# A minibinder against 5-formyltetrahydrofolate cyclo-ligase

The target, 5-formyltetrahydrofolate cyclo-ligase from Planctomycetota: MTETAPGTDLPAAQRKQAIREQAHANRREQPDKDEVSRQITDRLMAMPEYQQAGTVMYYVDVRAEVRTRHALPDALASGKRIVVPWCNDEGELELFHLETMDELEIGMYRILEPKQDLRRLPEKQVPVEELDLIIVPGVGFDPQGGRTGHGKGYYDKLLENARAETPLVALAFECQMFDEIPMQSHDIYMDKVVTEARVYDGRGRQ

The starting binder, 79 residues long: GLDLFDISGFTNDQINTLQEYLDEIKVLAKKFSKDGGKLTPEELEALRQSEEYQQDKYILKKLFGITEEQILAYIEAVQ

Predicted complex (target, then binder):
């Protein structure tokens, strides 16, 4: 059951702010994040869109995001081309072809990034247009694929050059679902939002 | 809140992203405040040692060059 979005009688920008604050609090309090995250990634991997994709981008979890790092070993074992983004010194996301878990290093504070001696190798670079499915995080979502919060600017530049037909799939805890995100005309709907409860079919890019 | 940061030259997307991370820090600060008021020194230290804060600190430094001093000033300002 989705949560009623706060601030229903406010202008759209103020409503988004109120939703983000509530979603952050909800996500912070999510119990059993590791186990629930595994349920979410299991549901993701069962989707036809995932099974058909040859090249899949997985965000690597930070903060209280749905924890994708636990799914990466299984994803690698599947024979798919697994791609992880990392943030360069210019503050931009770059795409890294992940072939084994030992290509990642655990930095300070449990942030996983490609090893420094590997991250700039030409053979590890993946053009964004080669992605067949893109898995992204967010803060607040609705059942129509509406999304607000974290990574809008962080991911928007990456997504600028992705193929128009490539599915955008968000992972969220159910506590991050609201009845409606006040989407503006330039905002991008997800094709799917996957929670521990279900797969929501979003509007997607049109 | 953004007046505590030098955002000259930021795009609208960068400003929005910065605000979103600051929103998360604001929520985190409220979590660590037992009474809902200003954090005690012990509560502030507990916040600073949390994995969530340390990850936000790292990301804010990486994306925007923001220092912990600036983050702590923001926390003080929003209490």
């Amino acid at each position: 059951m989705t949560e009623t979005a706060p601030g229903t009688d406010l202008p759209a920008a103020q409503r988004k702010q109120a939703i983000r604050e509530q979603a952050h609090a909800n996500r912070r309090e999510q119990p059993d994040k590791d186990e629930v995250s595994r349920q979410i990634t299991d549901r993701l991997m069962a989707m036809p869109e995932y099974q058909q994709a040859g090249t899949v981008m997985y965000y690597v979890d930070v903060r209280a995001e749905v924890r994708t790092r636990h799914a990466l070993p299984d994803a690698l074992a599947s024979g798919k081309r697994i791609v992880v983004p990392w943030c360069n010194d210019e503050g931009e996301l770059e795409l890294f072809h992940l072939e084994t878990m030992d290509e990642l290093e655990i930095g300070m504070y449990r942030i996983l990034e490609p090893k420094q001696d590997l991250r700039r190798l030409p053979e590890k670079q993946v053009p964004v247009e080669e992605l067949d499915l893109i898995i992204v995080p967010g803060v607040g979502f609705d059942p129509q694929g509406g999304r607000t919060g974290h990574g809008k600017g962080y991911y928007d530049k990456l997504l600028e050059n992705a193929r128009a037909e490539t599915p955008l799939v968000a992972l969220a805890f159910e506590c991050q679902m609201f009845d409606e995100i006040p989407m503006q005309s330039h905002d991008i709907y997800m094709d799917k939002v996957v929670t521990e409860a279900r797969v929501y079919d979003g509007r997607g890019r049109q | 809140g953004l007046d505590l940061f030098d955002i000259s030259g930021f795009t609208n997307d960068q400003i929005n992203t910065l605000q979103e991370y600051l929103d998360e820090i604001k929520v985190l600060a409220k979590k660590f405040s037992k009474d809902g008021g200003k954090l005690t020194p012990e509560e502030l230290e507990a916040l600073r040692q949390s994995e969530e804060y340390q990850q936000d600190k790292y990301i804010l430094k990486k994306l925007f060059g923001i220092t912990e001093e600036q983050i702590l000033a923001y926390i003080e300002a929003v209490q």

The site on the target included a helical stretch from Lys16 to Arg28, loops carrying Val62, Arg63, Gly149 to Gly153 and His186, and patches of strand and loop around Cys87 and Ile111. Structures and binding changes alike were computed, and nothing was measured at the bench. Each step made one or two substitutions in the incumbent, the best design up to that point, and only improvements were carried forward.

## The binder's first and third helices

Step 1 put aspartate in place of Asn16, in helix 1. The starting binder could not be placed reliably on the target, so the asparagine had no assignable partners. With the aspartate in place, predicted binding roughly matched the incumbent's. The placement stayed uncertain, and the substitution was not kept.

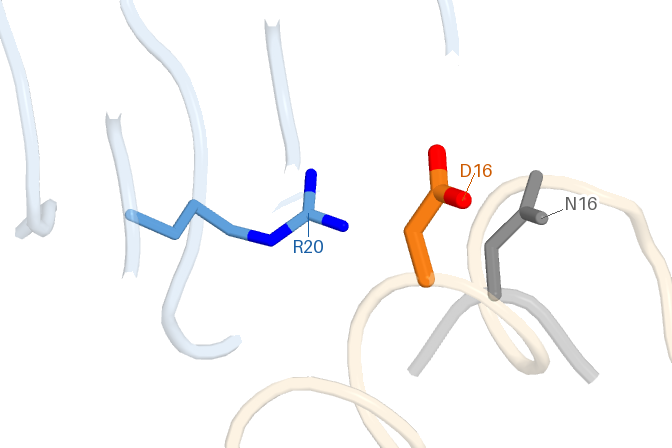
Aspartate (orange) in place of binder Asn16 (gray), with target Arg20 (blue), in the colours used for all close-ups. Only one of the repeated predictions is pictured each time, with dashes for its possible hydrogen bonds; the text counts only contacts that most of the models share.

Step 2 put asparagine in place of Asp56, a helix 3 residue whose contacts were likewise unknown. Against the target, this variant showed a predicted loss in affinity. It had shed a negative charge, but no dependable structure was available to explain the result.

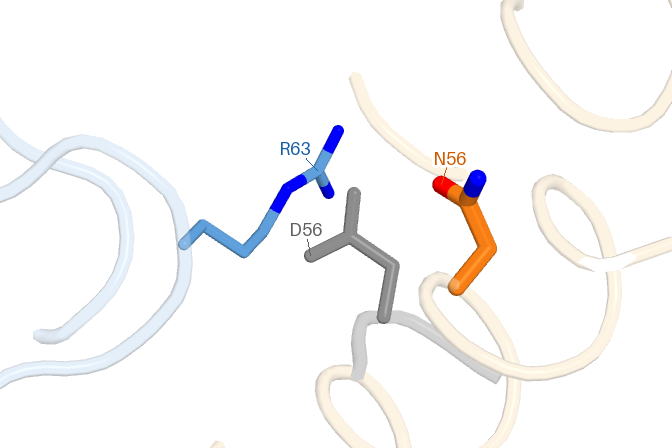
Asparagine in place of binder Asp56, with target Arg63.

Step 3 tried tyrosine in place of Glu20, again without known partners, in helix 1. Computed affinity was reduced. The binder still had no settled position, so the cost of trading an acid for an aromatic ring could not be traced to any contact.

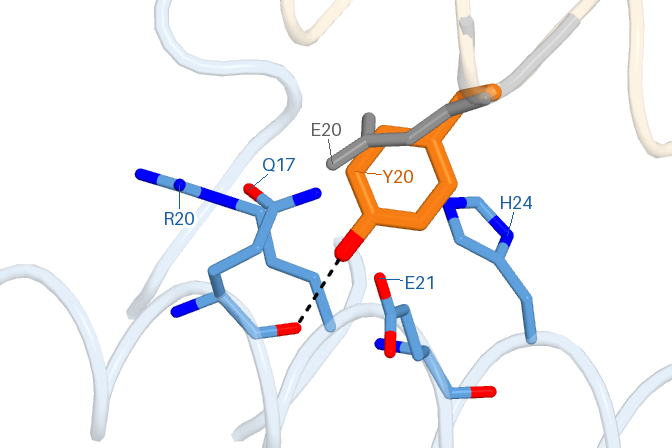
Tyrosine in place of binder Glu20, with target Gln17, Arg20, Glu21 and His24, the old binder overlaid on the new pose.

Step 4 combined tyrosine in place of Glu51 with leucine in place of Lys62, two helix 3 residues with undefined contacts. With both in place, the binder was predicted to underperform the incumbent. No reliable complex emerged, and neither substitution could be blamed individually.

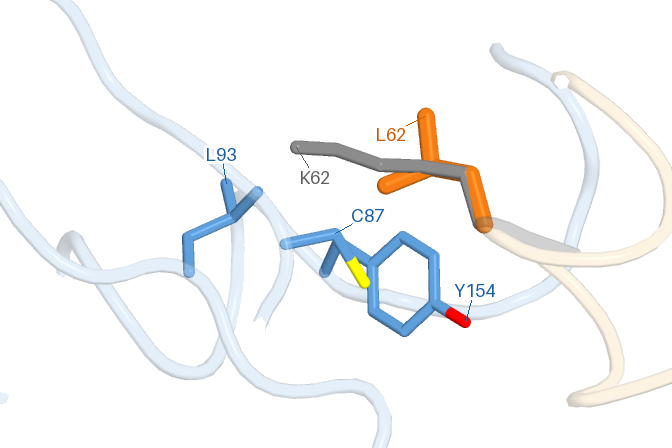
Leucine in place of binder Lys62, with target Cys87, Leu93 and Tyr154, the old binder overlaid on the new pose.

## Around target Arg28 and Tyr154

Step 5, still working from the starting sequence and its unresolved contacts, put alanine in place of Lys31 in helix 1. The variant showed a large gain in predicted affinity and became the incumbent. The binder now had a defined position, although Ala31 only grazed target Arg28. The benefit may have come from removing a positive charge near that arginine, or from alanine's strong preference for helices.

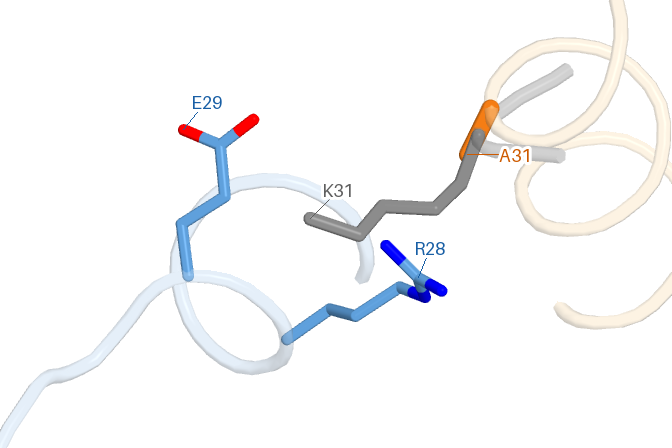
Alanine in place of binder Lys31, with target Arg28 and Glu29.

Step 6 put isoleucine in place of Leu63, which rested against target Cys87 from helix 3. Modelled affinity was essentially unchanged, and leucine stayed. The isoleucine leaned on target Tyr154 instead, apparently exchanging one nonpolar contact for another of similar worth.

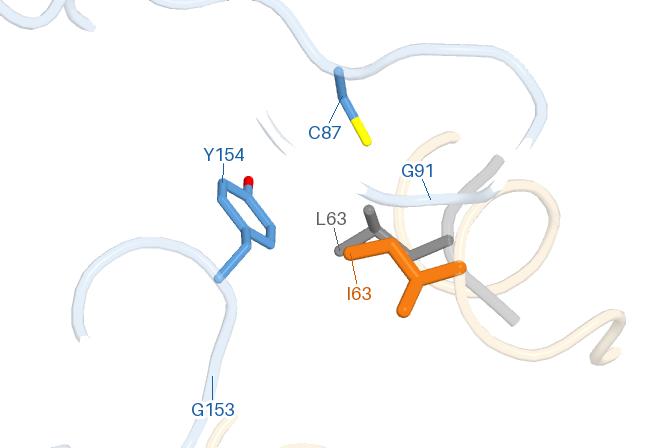
Isoleucine in place of binder Leu63, with target Cys87, Gly91, Gly153 and Tyr154.

## Helix 1 and the target's His150 loop

Step 7 paired serine in place of Glu20 with phenylalanine in place of Ile59. The glutamate had touched target Arg20 and Gly149 and hydrogen-bonded to the backbone of target His150 and Gly151, while the isoleucine, in helix 3, had touched target Val62. With the pair in place, the binder was predicted to outbind the incumbent, and both were kept.

Ser20 retained the bond to target His150 and added a backbone hydrogen bond with target His24. Phe59 reached target Ile111 as well as Val62, and binder Lys62 met target Asn88. A small residue may have fitted the loop better while the ring covered more nonpolar surface, but their contributions were not separated.

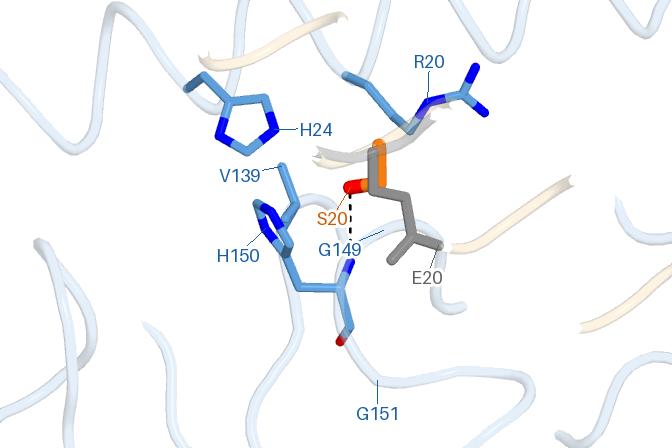
Serine in place of binder Glu20, with target Arg20, His24, Val139 and Gly149 to Gly151.

Step 8 introduced glutamine in place of Asp13 and tryptophan in place of Glu24. Asp13 had sat near the like charge of target Asp156. Glu24 had formed salt bridges with target Arg27 and Arg63 and touched target His24 and His150, hydrogen-bonding to the latter. This variant showed a large loss in predicted affinity.

The binder shifted, with Gln13 against target Glu92 and Trp24 among target Arg20, His24, Arg63, Val139 and His150. Binder Asp23 also lost its salt bridge to target Arg20. The new packing probably could not repay the lost charge pairs, though either substitution may have contributed.

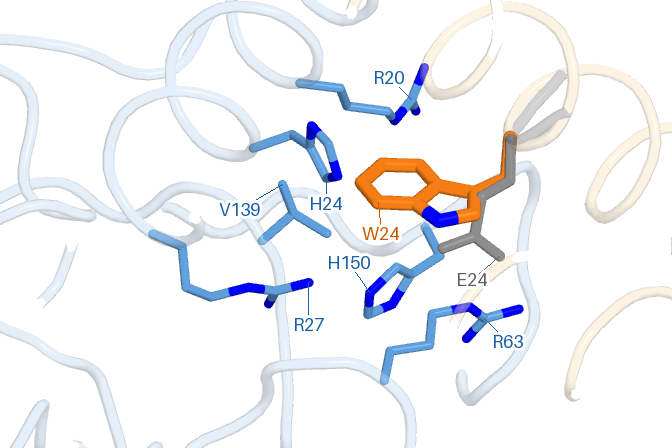
Tryptophan in place of binder Glu24, with target residues including His24, Arg27, Arg63 and His150, the old binder overlaid on the new pose.

Step 9 put tryptophan in place of Tyr21, which lay against target Arg63 and His150. Expected affinity stayed about the same, and tyrosine was retained. Trp21 kept only the arginine contact, and binder Glu24 gained packing against that same residue. The larger ring seemed to offer no net advantage.

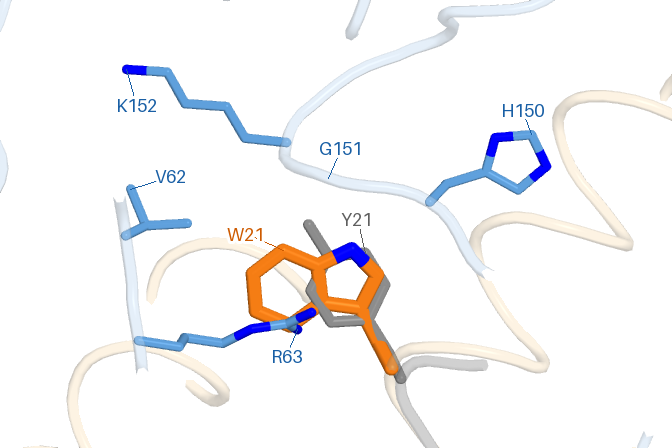
Tryptophan in place of binder Tyr21, with target Val62, Arg63 and His150 to Lys152.

Step 10 put threonine in place of Asp13 and aspartate in place of Asn16. Asp13 still faced target Asp156, and Asn16 only brushed target Lys152. So altered, the binder was predicted to bind better than the incumbent, and replaced it.

Thr13 packed against target Asp156 without the charge repulsion. Asp16 formed a salt bridge with target Lys16 and a hydrogen bond with target His186, despite lying near target Asp187. Binder Asn12 and Gln19 gained contacts with target His186 and Arg20, respectively. Moving the negative charge one helical turn plausibly gave it a better partner. Asp16 alone had made no clear difference in step 1, but that binder lacked a defined position, so the comparison could not assign the credit here.

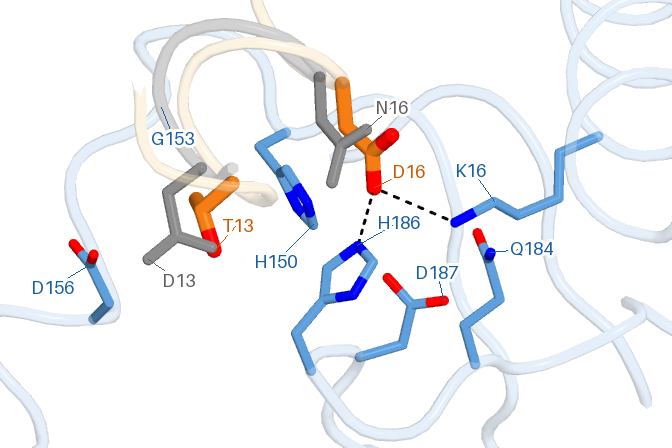
Threonine in place of binder Asp13 and aspartate in place of binder Asn16, with target residues including Lys16, Asp156, His186 and Asp187.

Step 11 put isoleucine in place of both Thr17, which skimmed the target loop from His150 to Gly153, and Phe32, which scarcely reached target Arg28. Predicted affinity was about unchanged, and neither was kept. Ile17 met target Tyr154, while Ile32 found no lasting partner. Binder Leu63 gained a backbone hydrogen bond to that tyrosine and binder Gln19 lost its contact with target Arg20, changes that may have cancelled out.

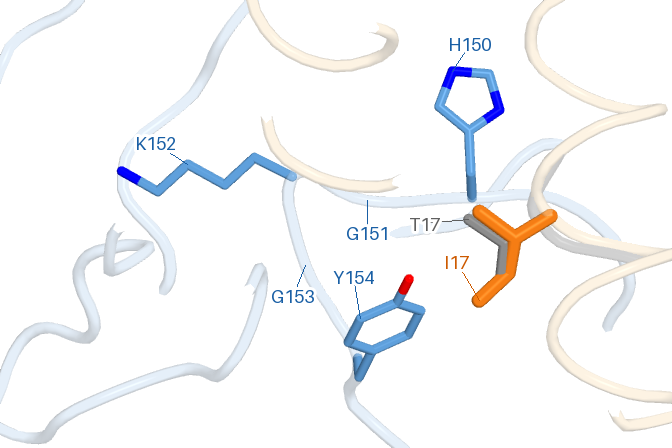
Isoleucine in place of binder Thr17, with target His150 to Tyr154.

## Helix 3 and its partners on the target

Step 12 tried tyrosine in place of Asp56, which formed a salt bridge with target Arg63. Against the target, the variant registered a loss in computed affinity. The ring lay against the arginine but could not balance its charge, and a new hydrogen bond from binder Glu24 to target His24 apparently did not compensate. Asparagine had also fared worse here in step 2, consistent with a need for the acid.

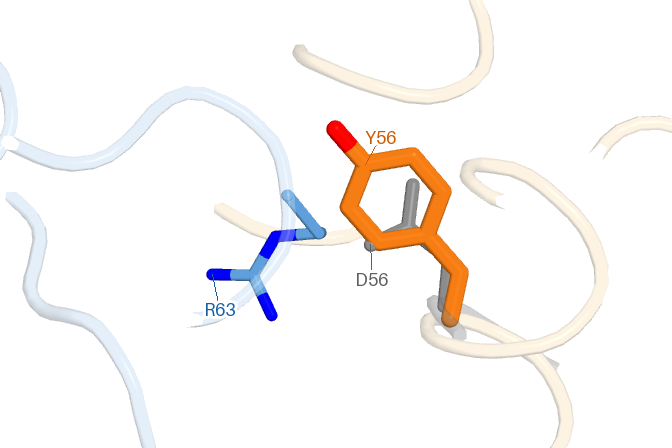
Tyrosine in place of binder Asp56, with target Arg63.

Step 13 combined tyrosine in place of Gln19, in helix 1, with glutamine in place of Lys62. Gln19 had touched target Gln17 and Arg20. Lys62 had lain along target Cys87 and Asn88, hydrogen-bonding to the cysteine's backbone and pairing with target Asp89. With these substitutions, predicted binding fell below the incumbent's.

Tyr19 only grazed target Arg20, and Gln62 bonded to the backbone of target Asn88 but made no salt bridge. Binder Glu51 lost its bridge to target Arg110, and binder Gln54 and Gln55 lost interactions with target Tyr109, although Gln55 gained a bond to the target's Arg110 backbone. Weaker contacts on either helix could have explained the decline.

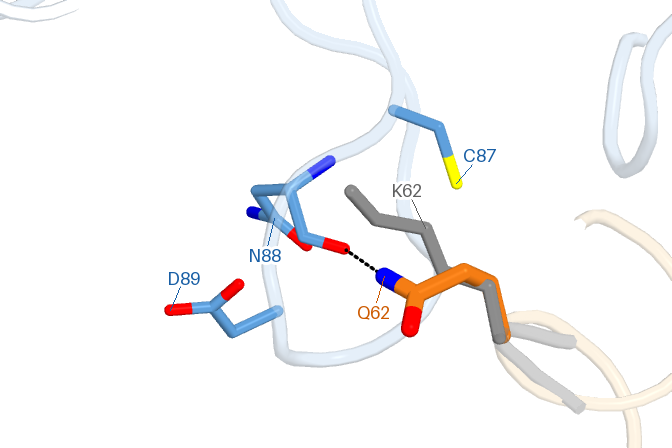
Glutamine in place of binder Lys62, with target Cys87, Asn88 and Asp89.

Step 14 put asparagine in place of Leu63, which by then touched target Gly91 and Tyr154. Modelled affinity held roughly steady, so leucine again remained. Asn63 both touched and hydrogen-bonded to the tyrosine, while binder Gln19 slipped off target Arg20. Together with step 6, this suggested a position tolerant of similarly sized side chains, polar or not.

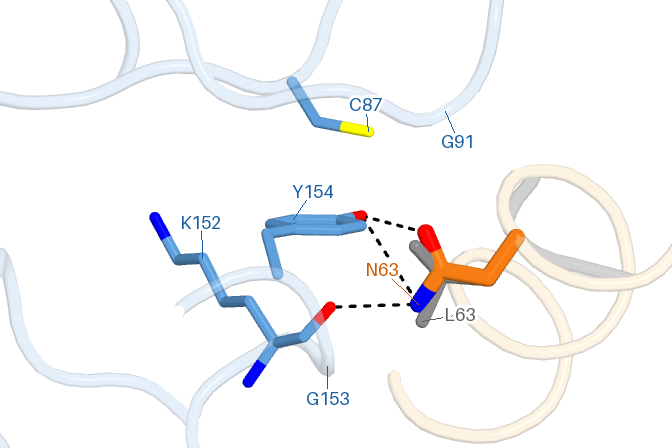
Asparagine in place of binder Leu63, with target Cys87, Gly91 and Lys152 to Tyr154.

## Helix 1 against the target helix

Step 15 put isoleucine in place of Asp23 and alanine in place of Lys62. Asp23 had hydrogen-bonded to target Gln17 and formed a salt bridge with target Arg20, while lying against the like-charged target Glu21. Lys62 had engaged target Cys87, Asn88 and Asp89. The variant showed a steep loss in predicted affinity.

Ile23 rested on target Arg20, Glu21 and His24, and Ala62 hardly reached the target. Binder Asp16 picked up a bridge to target Arg20, but binder Asn12, Gln19 and Gln54 all lost contacts. Removing charge pairs from both helices was the likely cause, with each substitution's share unknown.

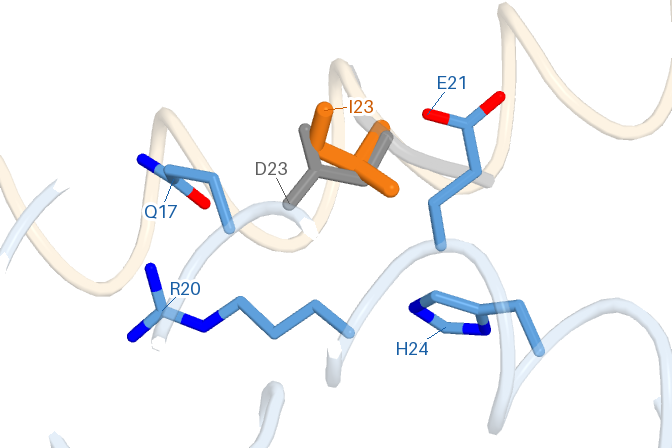
Isoleucine in place of binder Asp23, with target Gln17, Arg20, Glu21 and His24.

Step 16 put arginine in place of Glu24, which touched target His24 and bridged target Arg27 and Arg63. With arginine there, the binder was predicted to fall far short of the incumbent. Arg24 packed against target His24 and Arg63, but brought a positive charge close to both target arginines. Attraction had probably become repulsion, and because this substitution came alone, the loss could be tied to position 24.

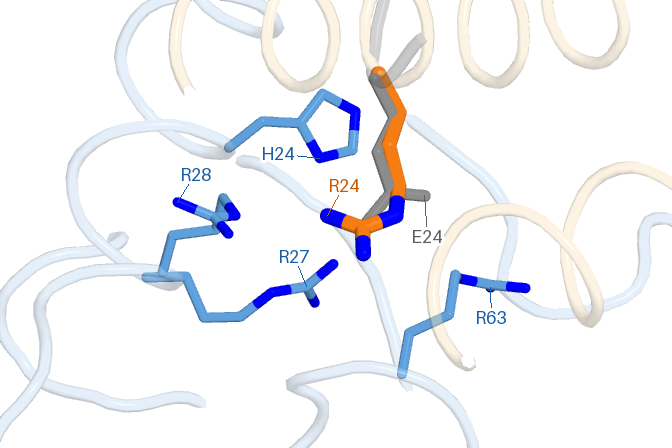
Arginine in place of binder Glu24, with target His24, Arg27, Arg28 and Arg63.

Step 17 paired glutamate in place of Asp23 with lysine in place of Gln55. Asp23 had contacted target Gln17, Arg20 and Glu21. Gln55, in helix 3, had nestled against target Arg63, Tyr109 and Ile111, hydrogen-bonding to the backbone of the first two. Predicted affinity was sharply reduced. The binder could no longer be placed reliably, so no contacts explained the drop. Lysine may have been repelled by target Arg63, or the longer acid may have fitted poorly.

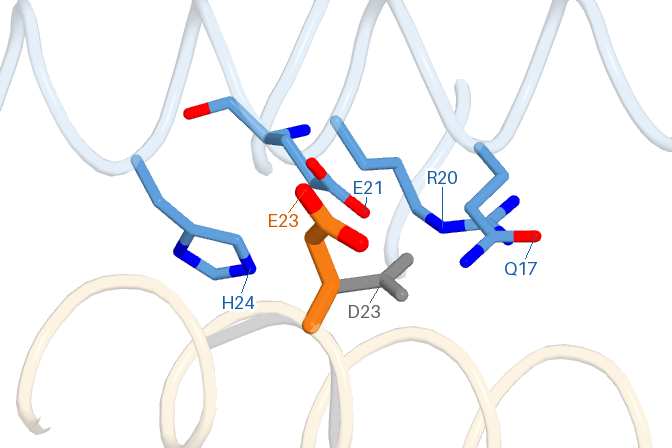
Glutamate in place of binder Asp23, with target Gln17, Arg20, Glu21 and His24, the variant overlaid on the earlier design's pose.

## The whole interface

The best design was the incumbent from step 10, predicted to bind far better than the start. It carried Ala31 from step 5, Ser20 and Phe59 from step 7, and Thr13 and Asp16 from step 10.

Its sequence: GLDLFDISGFTNTQIDTLQSYLDEIKVLAKAFSKDGGKLTPEELEALRQSEEYQQDKYFLKKLFGITEEQILAYIEAVQ

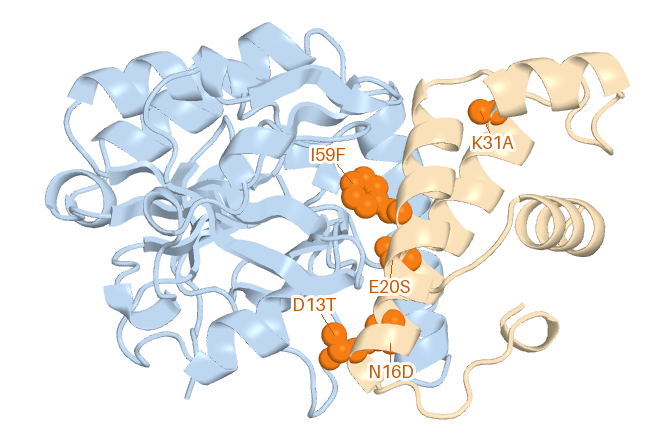
The final complex, with the target pale blue, the binder pale orange and side chains that differ from the start as orange spheres.

The predictions favored a binder that met this site's positive charges with well-placed acids. On the binder, Glu24 paired with target Arg27 and Arg63, Asp56 with target Arg63, Asp23 with target Arg20, and Asp16 with target Lys16. Single substitutions supported Glu24 and Asp56, whereas the case for the other two rested on paired changes. Binder Glu51 and Glu52 added bridges to target Arg110 and Arg28, while binder Lys26 and Lys62 answered target Glu21 and Asp89.

Around those charges, the favored binder had a small polar residue at 20, a neutral one at 13, and alanine rather than lysine at 31. Its helix 3 offered Gln55 for hydrogen bonds to the target backbone, and the rings of Tyr58 and Phe59 for the target's Val62, Tyr109 and Ile111 surface. Binder positions 17, 21, 32 and 63 tolerated the alternatives tried. The predictions argued against placing positive charge beside the target's arginines, and against trading salt bridges for bulk, even when the larger side chain found something to pack against.